# A nanobody against the sulfur carrier subunit of molybdopterin synthase

A surface that mixes exposed aromatic rings, charged side chains and open loop backbone poses a chemical problem: a binder must cover the nonpolar parts without stranding polar groups away from water. The site considered here, on the molybdopterin synthase sulfur carrier subunit from Betaproteobacteria, is such a surface. All structures and outcomes below are computed predictions, untested by experiment.

Target sequence: MKIQLRFFAALREKLGVSQESIDIPDDIKTIDDLKNYLCKRNALWSEVLAGNQVIRCALNQVMVDSSTPLSDDAEVAFFPPVTGG

Starting nanobody: AVQLQASGGGFVQPGGSLRLSCAASGFTDGIDFMGWFRQAPGKEREFVSAIVIDEGTPYYADSVKGRFTISRDNSKNTVYLQMNSLRAEDTATYYCAAELYDARYNKYYEYWGQGTQVTVSS

Predicted starting complex, target first:
Amino acid sequence: MKIQLRFFAALREKLGVSQESIDIPDDIKTIDDLKNYLCKRNALWSEVLAGNQVIRCALNQVMVDSSTPLSDDAEVAFFPPVTGG
Amino acid sequence: AVQLQASGGGFVQPGGSLRLSCAASGFTDGIDFMGWFRQAPGKEREFVSAIVIDEGTPYYADSVKGRFTISRDNSKNTVYLQMNSLRAEDTATYYCAAELYDARYNKYYEYWGQGTQVTVSS
């Protein structure tokens, strides 16, 4: 399954990546699964994407829950948590 | 500092339209995103829409996709939210927000405007 990744704001700066096309195993089914898959890359990815943060995500430019199923050639964008005042 | 001024709220019947504006002032060159959140009484604040300022790429909550359109002006200092096909559940205080990232210190800042009331009722 091919996925287009986008990283914005602090995530982009911390990871040093703004966008990336990846092929993922077909057993990666949701955005949560994708986040966990990406966390396995190294300690930096795990630290930045770690599950204690509420990281916002979008599928094809629509903000969705991270339980949302992936589709082939979809764009998945990740945003940092909103700390709101 | 950045200040945000939201306007365009009001009272409208179901199926009607409103256009919200959010003007940023102060030193605005580092703004990465601008967008809209809303909060109905007794509910948590929720995301509505945002636009990536340099690219113009819009993002929407699923509940408003196809009905709301976010845009920016040429100066990138003002964003608009065109709200069509309004429903009673769109009734809320709408807040403009901006996010600014300073790569030199690996730190981002959030700025929030005062809310503007949108009321959809027959």

Residues are numbered sequentially along each chain, not by an antibody scheme. Each step makes one change to the best design so far and is compared with it.

## The strand face and neighboring helix

The first step changes binder glutamate 55 to aspartate in CDR2, where the glutamate forms a salt bridge with target Arg6. Predicted affinity increases, and the change is kept. The bridge persists, while binder Thr57 and Tyr59 gain hydrogen bonds to target Arg6 and Glu75, respectively, and CDR3 gives up contacts with target Ala10 and Pro81. The shorter acid may let CDR2 settle closer to the strands.

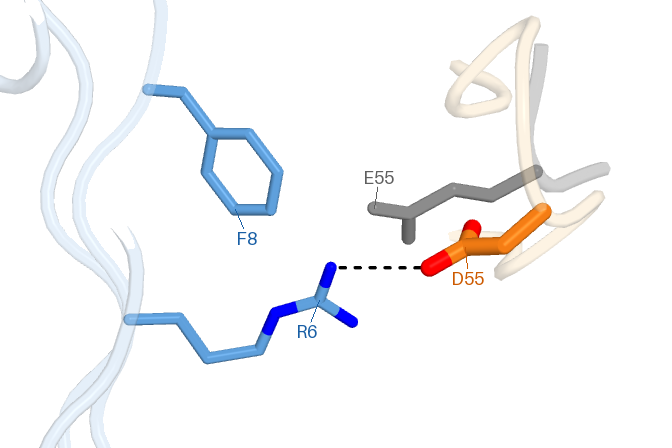
Binder glutamate 55 (gray) to aspartate (orange), with target Arg6 and Phe8 in blue. Only one of the repeated predictions is pictured each time, with dashes for its possible hydrogen bonds; the text goes by what most predictions agree on, which may be fewer bonds.

In CDR3, the next change is tyrosine 108 to tryptophan, replacing a ring that rests on target Ala10. This is predicted to weaken binding, so tyrosine stays. Tryptophan lies against target Ala9 instead, and binder Phe47 loses contact with target Arg56, suggesting that the larger ring shifts the fit.

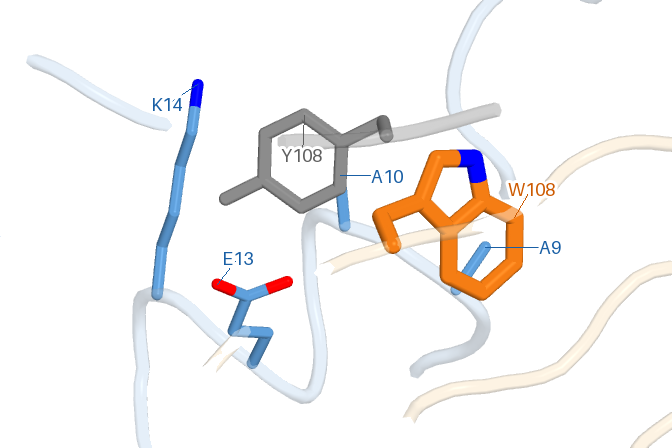
Tyrosine 108 to tryptophan, beside target Ala9, Ala10, Glu13 and Lys14.

Changing tyrosine 59 to arginine replaces a CDR2 residue that contacts target Phe8, Ala58, Gln61, Ala77 and Phe79 and hydrogen-bonds to Glu75. Predicted affinity decreases sharply, and the change is dropped. The variant cannot be placed reliably on the target. A flexible, charged chain probably substitutes poorly for a ring on this largely nonpolar patch.

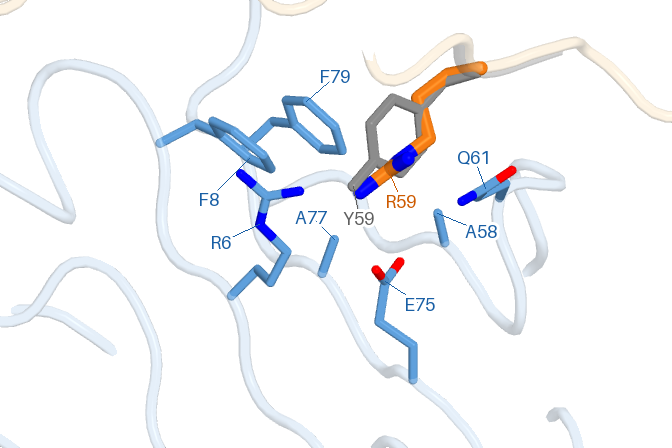
Tyrosine 59 to arginine, laid onto the earlier design's pose near target Phe8, Glu75 and Phe79.

The binder's CDR1 forms a salt bridge to target Arg12 through Asp32, and this step changes aspartate 32 to asparagine. The variant is predicted to bind more weakly and is set aside. Asparagine only grazes target Ala9 and Arg12. Since the two side chains are similar in size, the missing charge is the likely cause.

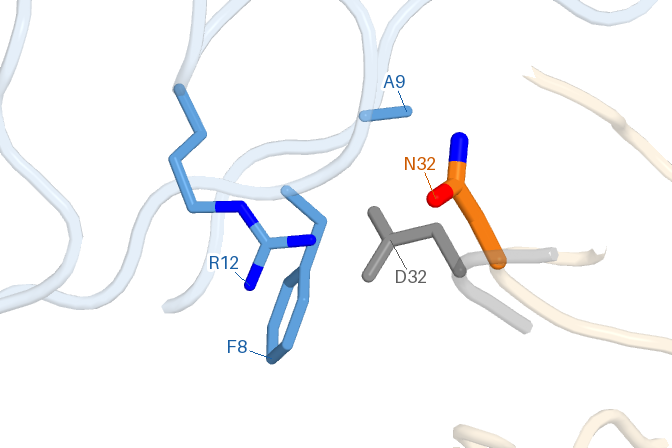
Aspartate 32 to asparagine, with target Phe8, Ala9 and Arg12.

Next comes proline 58 to alanine, at a CDR2 position that just brushes target Gln61. The change is expected to hurt, and proline remains. Alanine makes the same marginal contact. Elsewhere, CDR3 gains contacts with target Ala10 and Pro80, while binder Phe47 parts from target Arg56. These shifts do not clearly explain the result.

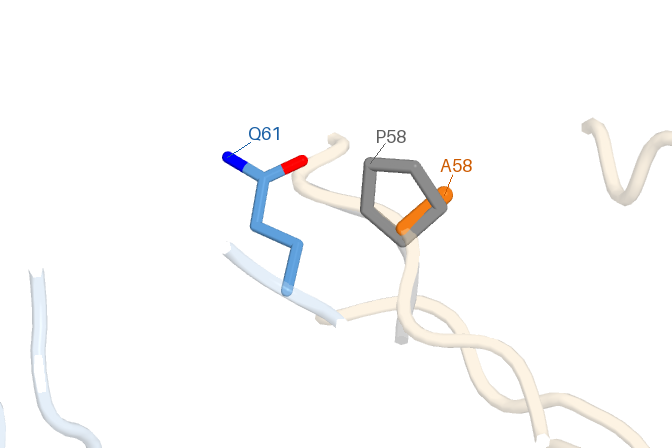
Proline 58 to alanine, next to target Gln61.

## Around the target's aromatic patch

In CDR1, phenylalanine 33 to leucine replaces a ring lying against target Phe8 and Phe79. This is predicted to strengthen binding and is carried forward. Leucine keeps the Phe79 contact, and target Arg56 trades its contact with binder Phe47 for a salt bridge with binder Glu99. A smaller hydrophobic side chain may fit more easily against the target's rings.

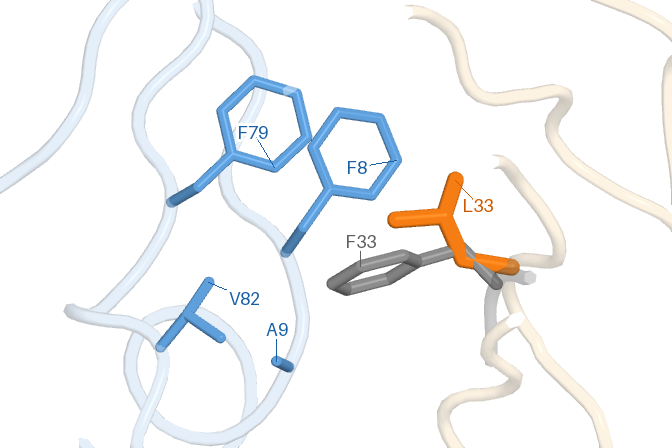
Phenylalanine 33 to leucine, with target Phe8, Ala9, Phe79 and Val82.

Binder tyrosine 59 to phenylalanine removes only the hydroxyl, which bonds to target Glu75 while the ring sits on the patch around Phe8 and Phe79. The variant is predicted to bind far more weakly and is discarded. The ring retains all its packing partners, but the hydrogen bond is gone and nearby CDR2 contacts rearrange. The hydroxyl therefore appears important, perhaps because a partly covered carboxylate needs a donor.

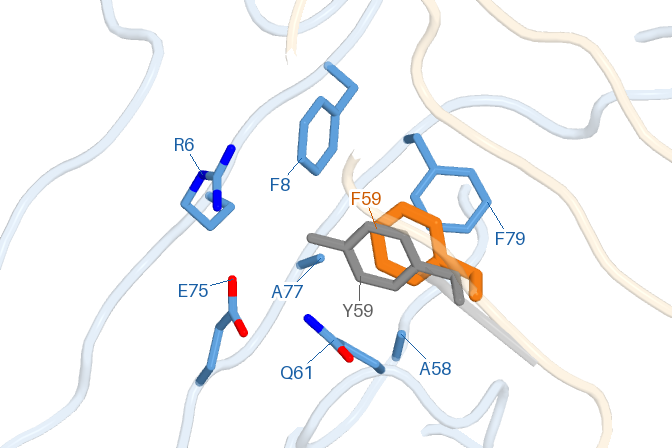
Tyrosine 59 to phenylalanine, among target Phe8, Gln61, Glu75 and Phe79.

Also in CDR2, valine 52 to phenylalanine enlarges a side chain that touches target Phe8. A large decrease in predicted affinity follows, so valine is retained. The new ring reaches both Phe8 and Phe79, but binder Leu33 loses target Phe79, binder Glu99 loses target Arg56, and binder Trp112 loses target Val82. The added bulk seems to displace other parts of the interface.

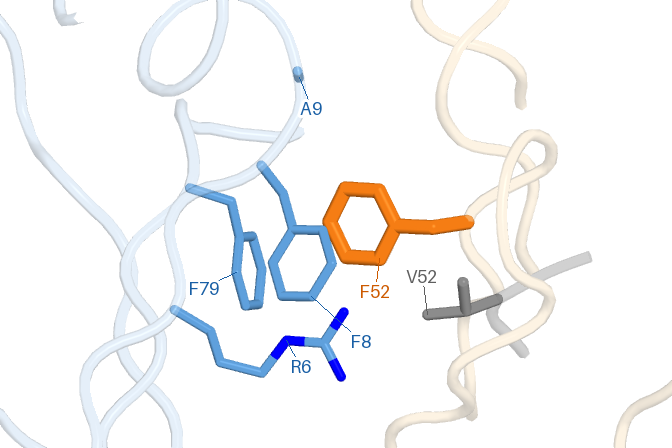
Valine 52 to phenylalanine, with target Arg6, Phe8, Ala9 and Phe79.

The following step changes binder tyrosine 108 to phenylalanine; in the best design so far, this tyrosine leans on target Ala9. Predicted affinity is essentially unchanged, and the change is not adopted. Phenylalanine contacts target Ala9 and Arg12, while binder Glu99 and Tyr101 lose target Arg56 and Glu13, respectively. The hydroxyl apparently contributes little in this background.

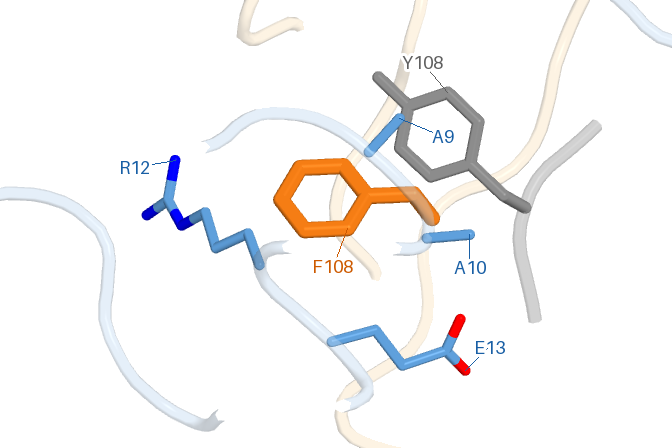
Tyrosine 108 to phenylalanine, beside target Ala9, Ala10, Arg12 and Glu13.

Binder tyrosine 59 to histidine puts a smaller, more polar ring where tyrosine spans the aromatic patch and reaches target Glu75. This is predicted to diminish binding greatly, and tyrosine stays. No dependable bound arrangement emerges. Histidine can donate a hydrogen bond, but probably lacks the reach and nonpolar area to do both of tyrosine's jobs.

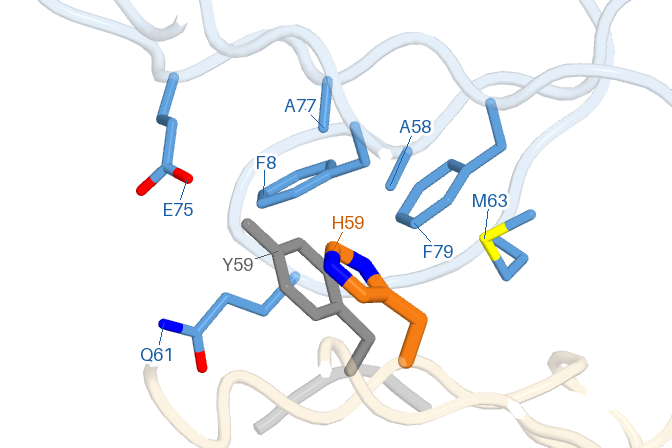
Tyrosine 59 to histidine, among target Phe8, Met63, Glu75 and Phe79.

## The target's C-terminal tail

In CDR3, glutamate 110 to glutamine neutralizes a residue that rests against target Val82 and hydrogen-bonds to the backbone and side chain of Thr83. The variant is predicted to bind more tightly and becomes the best design so far. Glutamine preserves those contacts, packs against Thr83 and adds a hydrogen bond to the backbone of target Pro81. Binder Tyr108 gains a hydrogen bond to target Arg12 and contact with Glu13, while binder Glu99 leaves target Arg56 for Ala9. An amide can donate to a backbone carbonyl, as a carboxylate cannot, which plausibly suits this tail.

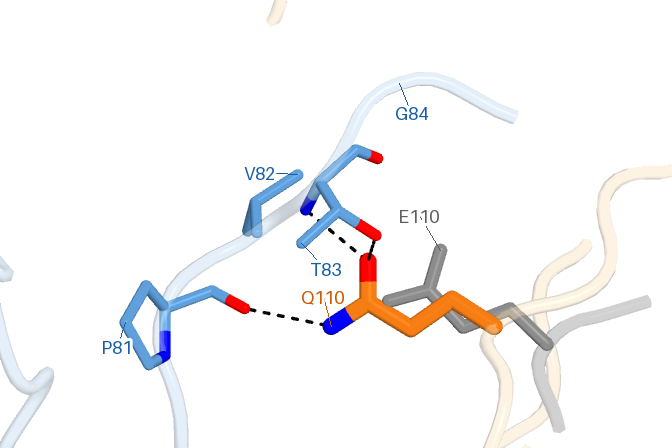
Glutamate 110 to glutamine, along target Pro81, Val82, Thr83 and Gly84.

## CDR2 on the strands and CDR3 by the helix

Binder proline 58 to alanine recurs in this newer background, with the proline still only skimming target Gln61. Predicted binding stays about the same, and proline is retained. Alanine is equally peripheral, and no other contacts change. Its effect seems to depend on the surrounding design, though it is expected to help in neither case.

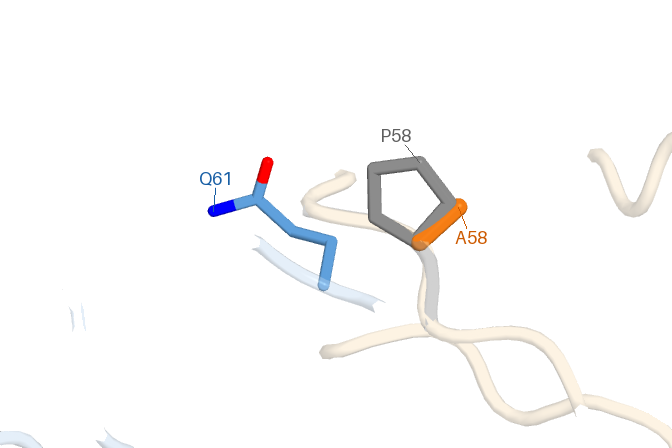
Proline 58 to alanine, shown with target Gln61.

Changing binder aspartate 55 to glutamine replaces the acid paired with target Arg6. This is predicted to weaken binding, so aspartate stays. Glutamine makes little contact with Arg6, and binder Thr57 also loses its hydrogen bond to that arginine. With both acids forming the bridge, the pattern suggests that charge secures the pairing and length tunes it.

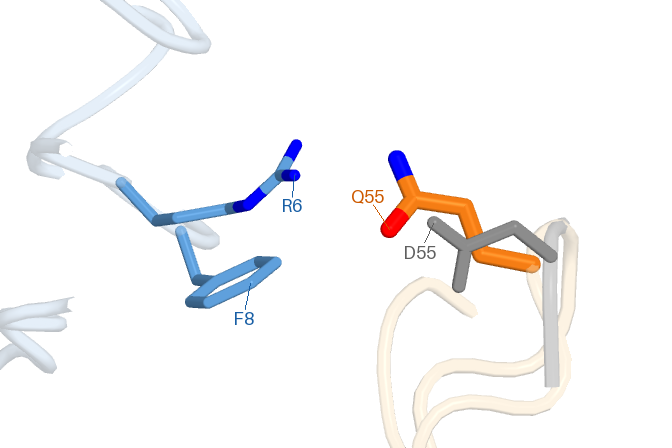
Aspartate 55 to glutamine, with target Arg6 and Phe8.

In CDR3, lysine 107 to threonine shortens a residue in glancing contact with target Glu13. The change is predicted to boost binding and is kept. Threonine touches target Ala10 and Glu13 only lightly, and nothing else shifts, so the contacts do not explain the gain.

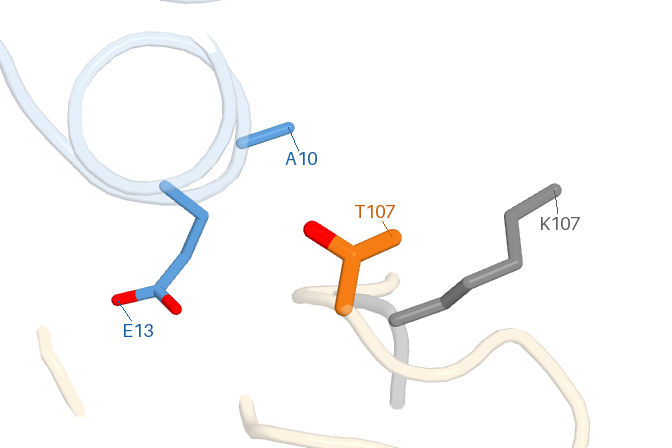
Lysine 107 to threonine, near target Ala10 and Glu13.

Binder tyrosine 59 to aspartate substitutes a short acid for the residue that covers target Phe8 and Phe79 and bonds to Glu75. Predicted affinity decreases steeply, and the variant is dropped. Its position on the target is uncertain. Aspartate would probably leave the nonpolar patch uncovered and could repel Glu75.

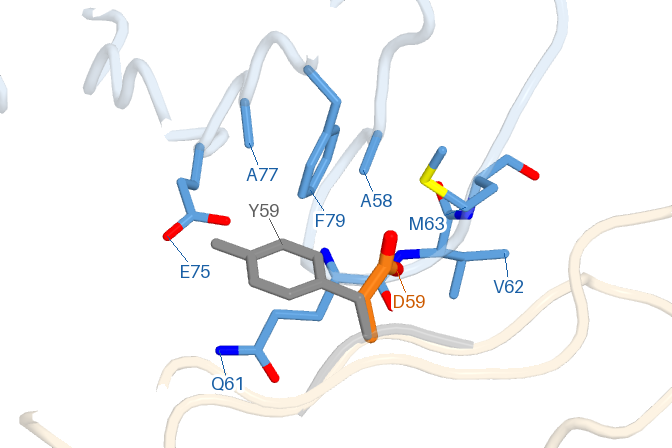
Tyrosine 59 to aspartate, laid onto the earlier design's pose near target Gln61, Glu75 and Phe79.

Binder threonine 107 to isoleucine alters the side chain that lightly meets target Ala10 and Glu13. This is expected to hurt considerably, and threonine remains. Isoleucine makes no lasting contact with the target. Both residues branch at the beta carbon, so threonine's smaller size or hydroxyl may matter to the loop's shape, although the contacts cannot account for so large an effect.

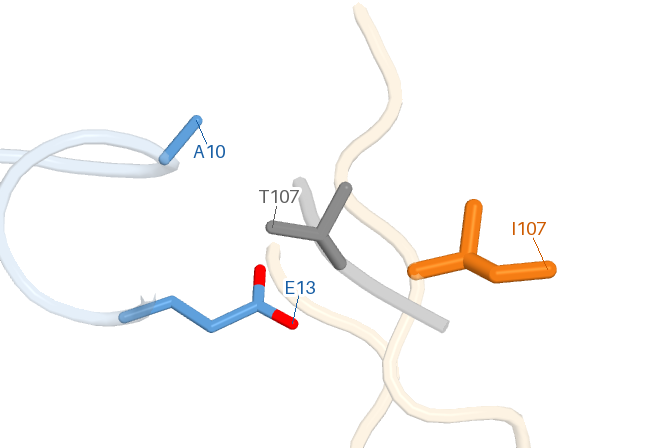
Threonine 107 to isoleucine, near target Ala10 and Glu13.

## The whole interface

The best design overall combines glutamate 55 to aspartate, phenylalanine 33 to leucine, glutamate 110 to glutamine and lysine 107 to threonine. It is predicted to bind far more tightly than the starting nanobody, and its interface is modelled with confidence.

Final nanobody: AVQLQASGGGFVQPGGSLRLSCAASGFTDGIDLMGWFRQAPGKEREFVSAIVIDDGTPYYADSVKGRFTISRDNSKNTVYLQMNSLRAEDTATYYCAAELYDARYNTYYQYWGQGTQVTVSS

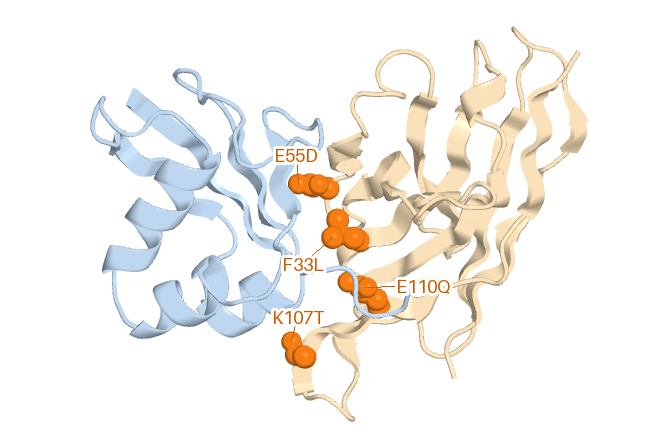
The final complex, with the target in pale blue, the binder in pale orange and side chains that differ from the start as orange spheres.

Above all, the predictions favor tyrosine at binder position 59, where one side chain covers the patch around target Phe8 and Phe79 and hydrogen-bonds to Glu75. On the same patch they favor modest aliphatic side chains, binder Leu33 and Val52. The target's flanking arginines are best met by acids, with binder Asp55 facing Arg6 and binder Asp32 facing Arg12.

Along the target's tail, the preference is for an amide at binder position 110 that can both donate and accept hydrogen bonds. Near the helix it is for threonine at binder position 107 and a single aromatic ring at 108, where phenylalanine matches tyrosine in a comparison made before the hydrogen bond to target Arg12 appears. The modelled framework also takes part, although no step probes it: binder Tyr60 pairs backbone to backbone with target Gln61 and Met63, and binder Phe37 and Trp112 rest on the tail.

The predictions argue against replacing binder Tyr59, even with phenylalanine, and against neutralizing binder positions 32 or 55. They also disfavor phenylalanine at 33 or 52, tryptophan at 108 and isoleucine at 107. At this site, matched size, charge and hydrogen bonding are expected to help more than added hydrophobic bulk.